Fitting a minibinder to a Chloroflexota protein

A tryptophan sits on a strand of the target, a DNA primase/nucleoside triphosphatase C-terminal domain-containing protein from Chloroflexota. Around it lie small nonpolar residues and a helix bearing an arginine. This is the site for a 72-residue minibinder.

Target: MSTIEERRFSHALTRFLEQECVRGAQYSIADEQLFLRFRAFWKQASEGCEHPALLGQFRVGLAQRGFQAVPDGKKPLWIGLTLRGQKHKSQREKKSSSHIQQA

Starting binder: MKKKAEEFLKKNFPELYKFVKETVKKYPKKLKKLKKFLFKKLGKAAESDEGFFVIMAVQSIINKAKEEIESN

Co-folded model of the target and the binder:
Amino acid sequence: MSTIEERRFSHALTRFLEQECVRGAQYSIADEQLFLRFRAFWKQASEGCEHPALLGQFRVGLAQRGFQAVPDGKKPLWIGLTLRGQKHKSQREKKSSSHIQQA
Amino acid sequence: MKKKAEEFLKKNFPELYKFVKETVKKYPKKLKKLKKFLFKKLGKAAESDEGFFVIMAVQSIINKAKEEIESN
């Protein structure tokens, strides 16, 4: 992977975490679910880049940022992170609709 | 959580476990560089679930060693 591609990947992952994810000690998410969402995000965010996001690159990128994954059976489960707006139950008294009144 | 990752590596990859434990003791001032090196050498293994768990277990051991050094 070239340095330019590494930089693009790092920026996209940071934006993904900011825009589509929420952090909290109570949260967890399956690696497959999180990666599929990131891959869709990457496709839109990687203007002019023709290659898809790679799973290993994604996993290393999250690990380098301090996130941890544990086994859930044979599949990885990311701890302390989940997708924003997918579960009303996990919301902290605020709607997760596409409408944002405040930040 | 850290105990589970260490036990996983010790049980399933005993040679690697021993190597990592000995290396963190031998080079306590280079743990950040060791972690970077191991991520580079084991990065392709992250494509498989098993390889990724090995990487997570190694990272846990290195992080624990860093905490012990910094608490002194």

Every structure and binding outcome here is computed rather than measured. Each trial alters the current lead, the best binder so far, and the contacts given for a binder residue are always residues of the target.

The first trial changes lysine 2 to glutamate, lysine 41 to arginine, leucine 42 to alanine and methionine 56 to valine. Only Met56 has steady contacts, grazing target Ala63 and Ala69. Per the model, the set probably enhances recognition, and it becomes the current lead. Val56 rests on Ala69 and Pro71, and Ala42 brushes Val60. The pose shifts, bringing binder Lys36 to target Gln64 and binder Lys40 into a salt bridge with target Glu6. Compact valine may allow a better seating, though its effect is not isolated.

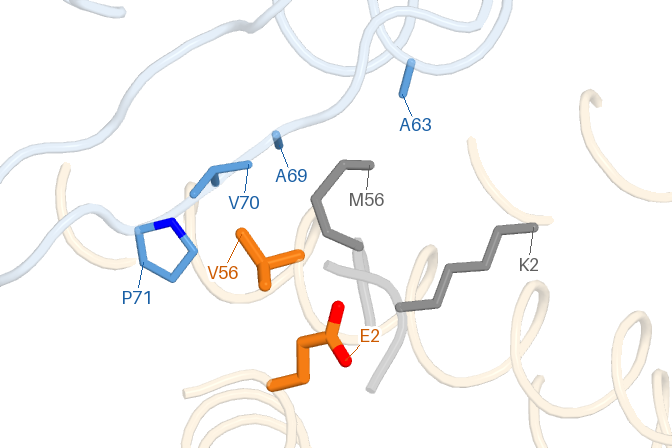
Methionine 56 to valine and lysine 2 to glutamate, with old side chains gray, new ones orange, and target residues including Ala69 and Pro71 blue. Dashes in these pictures mark polar contacts in a single prediction; some don't hold up in repeat predictions, and the text doesn't count them.

Next comes phenylalanine 52 to serine. The ring lies against target Asp31, Ala69, Val70, Pro76, Leu77 and the site's tryptophan, Trp78. The variant gives a large loss in predicted affinity. Serine keeps only Pro76, probably being too small and polar to fill this mostly nonpolar pocket.

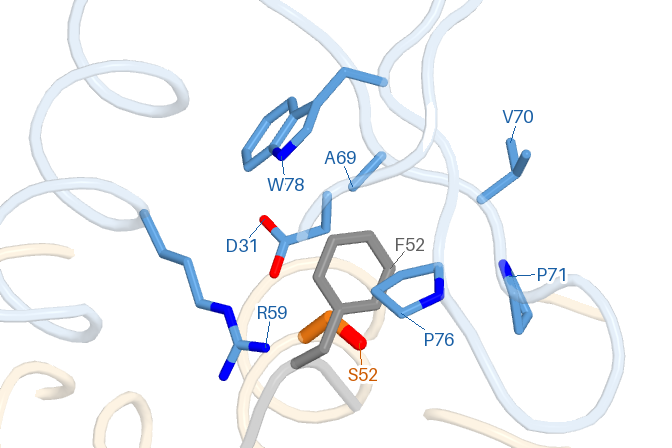
Phenylalanine 52 to serine, with target Val70, Pro76 and Trp78.

The third trial changes aspartate 49 and phenylalanine 53 to tryptophan. Asp49 skims target Arg59, and Phe53 leans on Pro71. The predicted affinity trails far behind that of the current lead. No reliable pose emerges, so contacts cannot explain the drop.

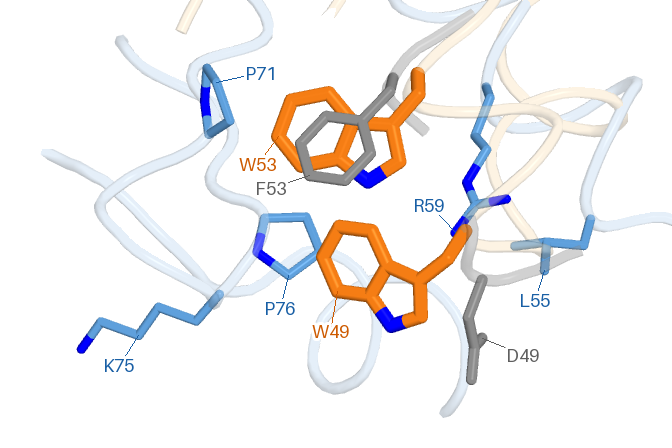
Aspartate 49 and phenylalanine 53 to tryptophan, overlaid on the earlier pose, with target Arg59 and Pro71.

The fourth trial is glutamate 47 to glycine. This loop glutamate lies against target Leu55 and Gly56 and hydrogen-bonds to the Gly56 backbone. One would expect the variant to bind more tightly, and it is carried forward. Glycine only brushes Leu55, Gly56 and Arg59, but binder Ile55 now reaches target Trp78. Shedding a long side chain may let the neighboring helix settle.

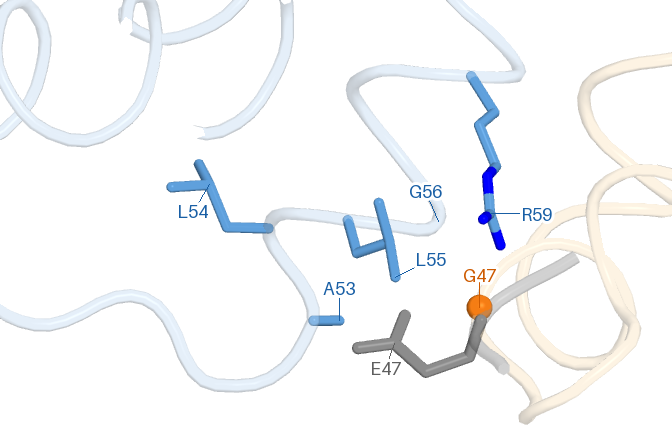
Glutamate 47 to glycine, with target Leu55, Gly56 and Arg59.

The fifth trial combines lysine 33 to alanine, glycine 51 to lysine, glutamine 59 to methionine and asparagine 63 to valine. Binder Gln59 hydrogen-bonds to target Gln68 and the backbone of Phe67 and Ala69. Gly51 grazes Arg59, Asn63 grazes Gln68, and Lys33 has no lasting contact. The predicted outcome is a strongly destabilized complex, with no dependable pose. Methionine cannot replace glutamine's hydrogen bonds, which is one possible cause among several.

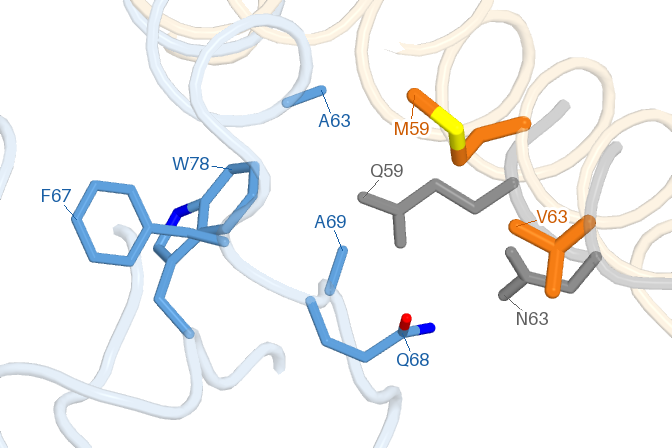
Glutamine 59 to methionine and asparagine 63 to valine, overlaid on the earlier pose, with target Phe67, Gln68 and Ala69.

The sixth trial pairs glycine 47 to aspartate with isoleucine 55 to leucine. Gly47 makes only light contacts, while Ile55 nestles among target Arg59, Val60, Ala63, Ala69 and Trp78. Per the model, the pair probably impairs recognition severely. Asp47 bonds to the Gly56 backbone, but the new leucine retains only Arg59, and binder Gln59 loses its bond to Gln68. Lost packing seems the likelier cause.

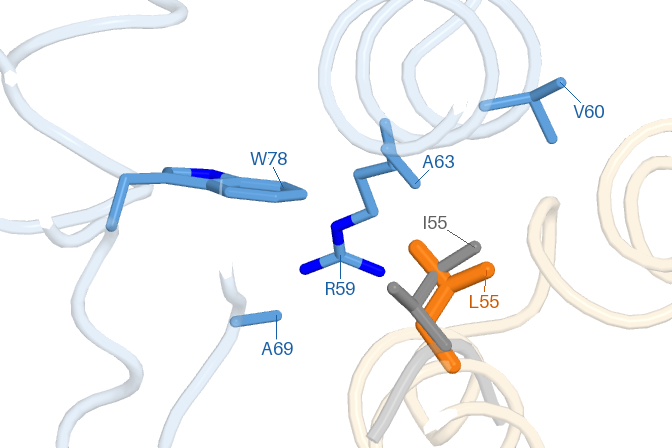
Isoleucine 55 to leucine, with target Arg59, Val60 and Trp78.

Lysine 35 to arginine comes next, with alanine 46 to leucine. Lys35 skims target Ala63 and Gly66, and the backbone of Ala46 bonds to Arg59. The result is a steep loss of predicted affinity. Arg35 bonds to the Ala63 backbone, but Leu46 gives up the Arg59 bond, and binder Ile55 leaves Trp78. Leucine may be too bulky for so close an approach.

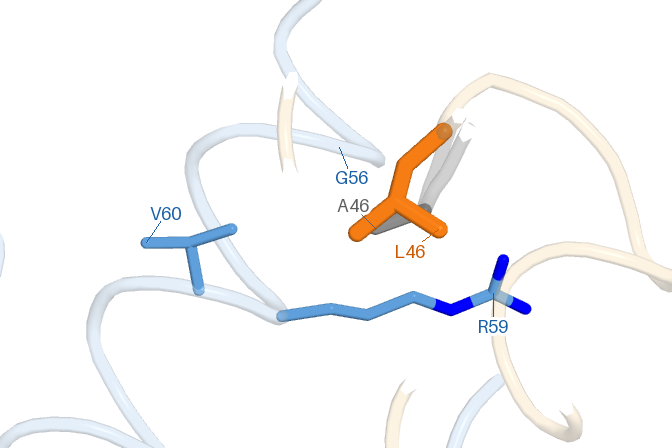
Alanine 46 to leucine, with target Gly56, Arg59 and Val60.

The eighth trial changes lysine 35 to leucine, phenylalanine 53 to tyrosine, glutamine 59 to lysine and asparagine 63 to phenylalanine. The old residues meet the target between Ala63 and Pro71, with Gln59 supplying hydrogen bonds. Modelled affinity falls far short of the current lead's. Tyr53 bonds to the backbone of Lys74 and Lys75, but Lys59 merely grazes Ala63 and Gly66, Leu35 and Phe63 find no steady partner, and the pose shifts. The new bonds apparently cannot make up for those lost.

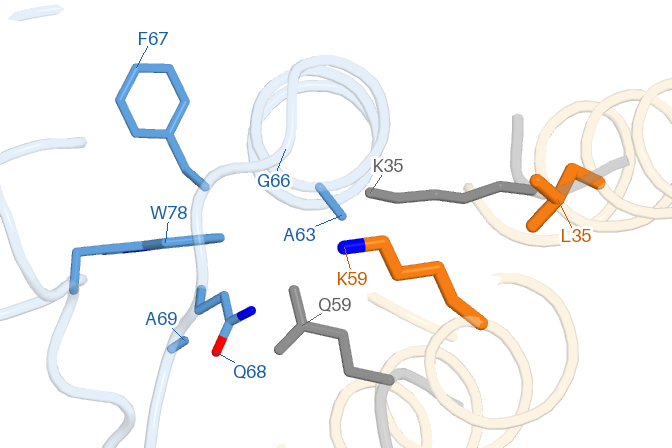
Glutamine 59 to lysine and lysine 35 to leucine, with target Gly66, Phe67, Gln68 and Ala69.

The ninth trial takes valine 56 to methionine and isoleucine 61 to threonine. Val56 sits on target Ala69 and Pro71, while Ile61 has no steady contact. One would expect much weaker binding. Methionine only brushes Ala63, and the pose shifts, parting binder Lys36 from Gln64. This supports a compact residue at 56, although Thr61 could also disturb the binder's own helix.

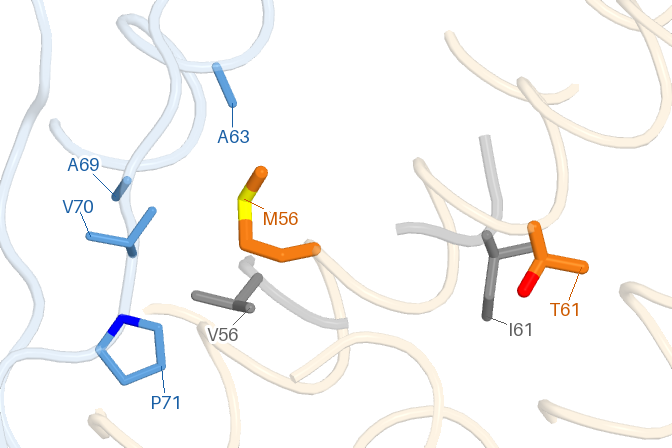
Valine 56 to methionine and isoleucine 61 to threonine, with target Ala63, Ala69 and Pro71.

The tenth trial changes methionine 1 to arginine, phenylalanine 52 to isoleucine, phenylalanine 53 to threonine and glutamine 59 to leucine. Met1 and Phe53 touch target Pro71, Phe52 fills the pocket, and Gln59 bonds around Gln68. The set is computed to destabilize the complex greatly. In a shifted pose, Ile52 reaches just Arg59, Pro76 and Trp78, and Leu59 makes no hydrogen bonds. Either loss could contribute.

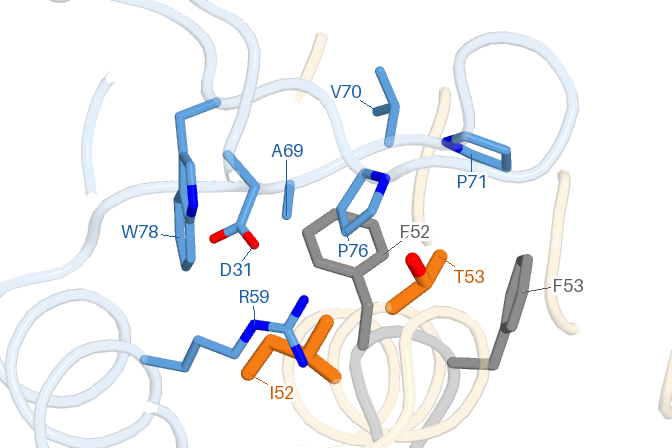
Phenylalanine 52 to isoleucine and phenylalanine 53 to threonine, with target Pro71, Pro76 and Trp78.

Glycine 43 to isoleucine follows, with glycine 47 to aspartate. Both glycines skim the target helix around Gly56. Per the model, the pair probably improves recognition, and both substitutions join the current lead. Ile43 covers Gly56, Gln57 and Val60. Asp47 lies against Ala53 and bonds to the backbone of Leu55 and Gly56. Isoleucine plausibly fills a gap, while aspartate suits the free backbone NH groups at the start of a helix. Neither can take sole credit.

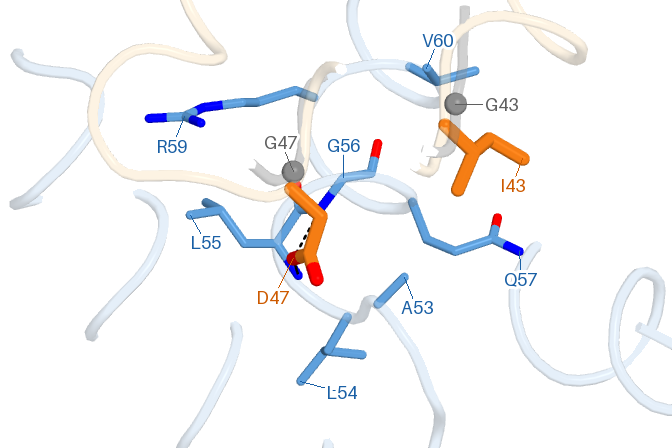
Glycine 43 to isoleucine and glycine 47 to aspartate, with target Leu55, Gly56 and Val60.

The twelfth trial changes lysine 36 to leucine, phenylalanine 39 to tyrosine, aspartate 49 to leucine and phenylalanine 52 to glutamate. Lys36 holds target Gln64, Phe39 covers Ala63 and Gln64, Asp49 grazes Arg59, and Phe52 occupies the pocket. Predicted affinity drops sharply, and no trustworthy pose results. A negative charge in a nonpolar pocket beside target Asp31 is a plausible culprit.

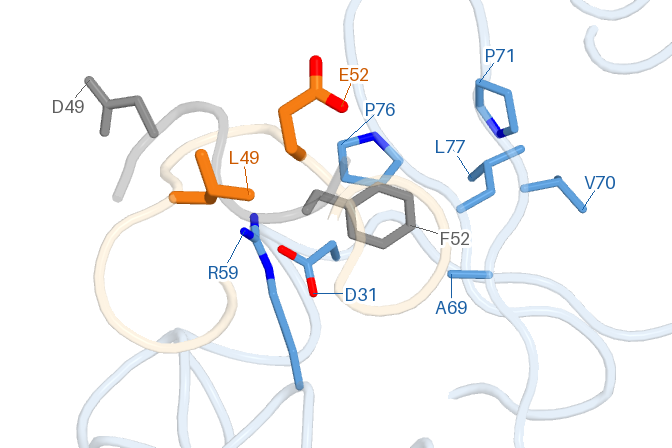
Phenylalanine 52 to glutamate and aspartate 49 to leucine, with target Asp31, Arg59 and Pro76.

Phenylalanine 52 to histidine then replaces the ring beside target Trp78 with a different one. The expected affinity trails the current lead's by a wide margin. Histidine touches only Pro71 and Pro76, and binder Ile55 and Gln59 also lose contacts. Aromatic character alone seems insufficient when the ring is smaller and more polar.

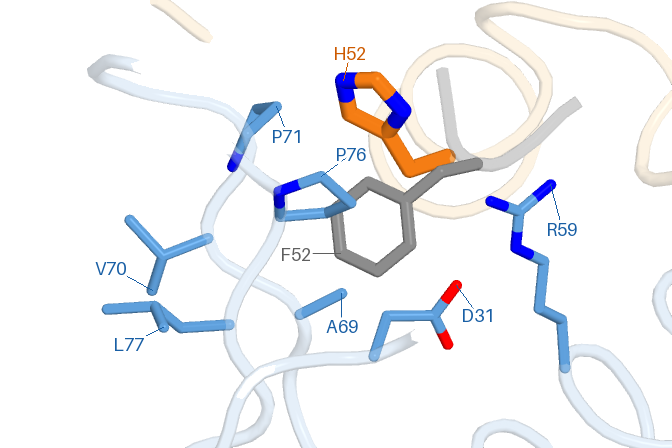
Phenylalanine 52 to histidine, with target Ala69, Pro71 and Pro76.

Aspartate 47 to arginine replaces the residue bonded to the backbone of target Leu55 and Gly56. One would expect this variant to bind far more weakly. Arginine finds no stable contact, and binder Ala46 loses its bond to Arg59. A long, positive side chain probably suits neither the helix start nor the nearby target arginine. Length may matter alongside charge, since glycine outdoes glutamate here.

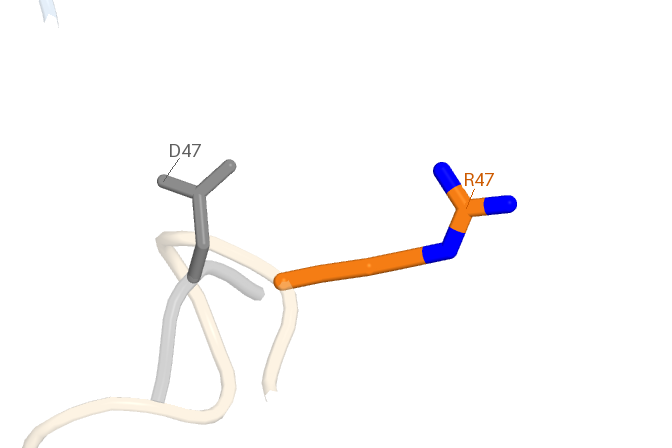
Aspartate 47 to arginine, with the old binder overlaid on the new pose and no target residue near enough to draw.

Isoleucine 55 to leucine now appears alone. The isoleucine touches target Arg59, Val60, Ala69 and Trp78. The modelled outcome is a much less stable complex. Leucine just grazes Val60, and binder Gln59 again loses its bond to Gln68. The two side chains are isomers, so the position of the branch probably determines the fit. This may also explain the sixth trial.

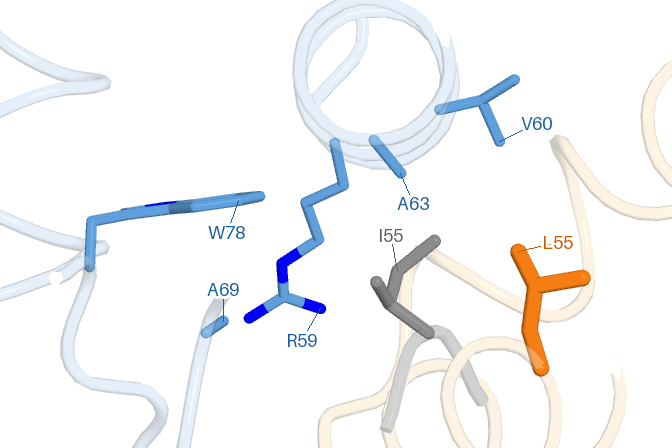
Isoleucine 55 to leucine, with target Val60, Ala69 and Trp78.

The sixteenth trial pairs lysine 35 to phenylalanine with alanine 42 to isoleucine. Lys35 brushes target Ala63 and Gly66, and Ala42 brushes Val60. Per the model, the pair probably impairs recognition greatly. Phe35 settles on Ala63 and Gln64, and Ile42 on Val60, while binder Lys36 loses its backbone bond to Gln64. These contacts do not readily explain so large a drop.

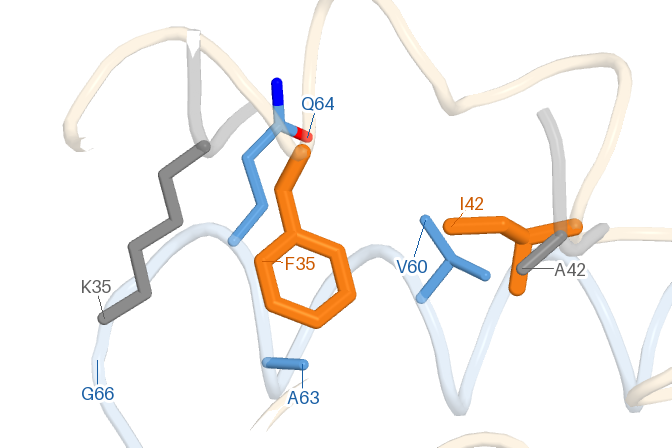
Lysine 35 to phenylalanine and alanine 42 to isoleucine, with target Val60, Ala63 and Gln64.

The best design overall comes from the eleventh trial and is predicted to bind far better than the start. It carries Glu2, Arg41, Ala42, Ile43, Asp47 and Val56, and its interface is modelled with confidence.

Final binder: MEKKAEEFLKKNFPELYKFVKETVKKYPKKLKKLKKFLFKRAIKAADSDEGFFVIVAVQSIINKAKEEIESN

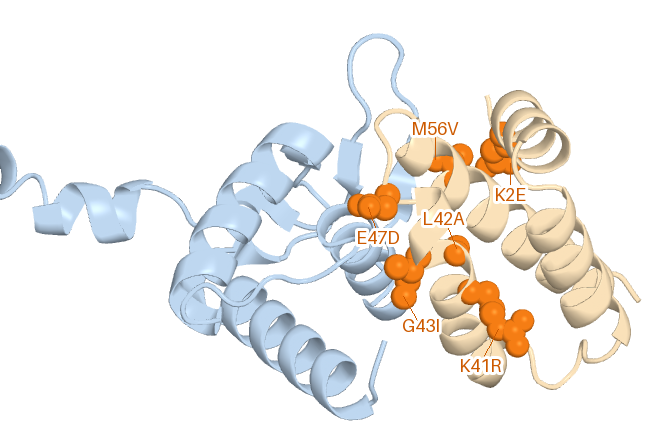
The final complex, with the target pale blue, the binder pale orange and side chains that differ from the start as orange spheres.

The predictions favor a closely fitted nonpolar center on the binder: phenylalanine at 52 in the pocket by target Trp78, isoleucine at 55 beside it, and probably compact valine at 56. Polar anchors flank this center. Glutamine at 59 bonds along target residues 67 to 69, though it is only ever replaced alongside other changes. Aspartate at 47 meets the start of the target helix, with isoleucine at 43 covering that helix's face. Binder Lys36 and Phe39 hold target Gln64, and binder Lys40 pairs with target Glu6.

The predictions argue against small or polar residues at binder position 52, leucine at 55 and arginine at 47, and less certainly against added bulk at 35, 42 and 46. On this surface, a new contact appears to help only when the existing anchors stay in place.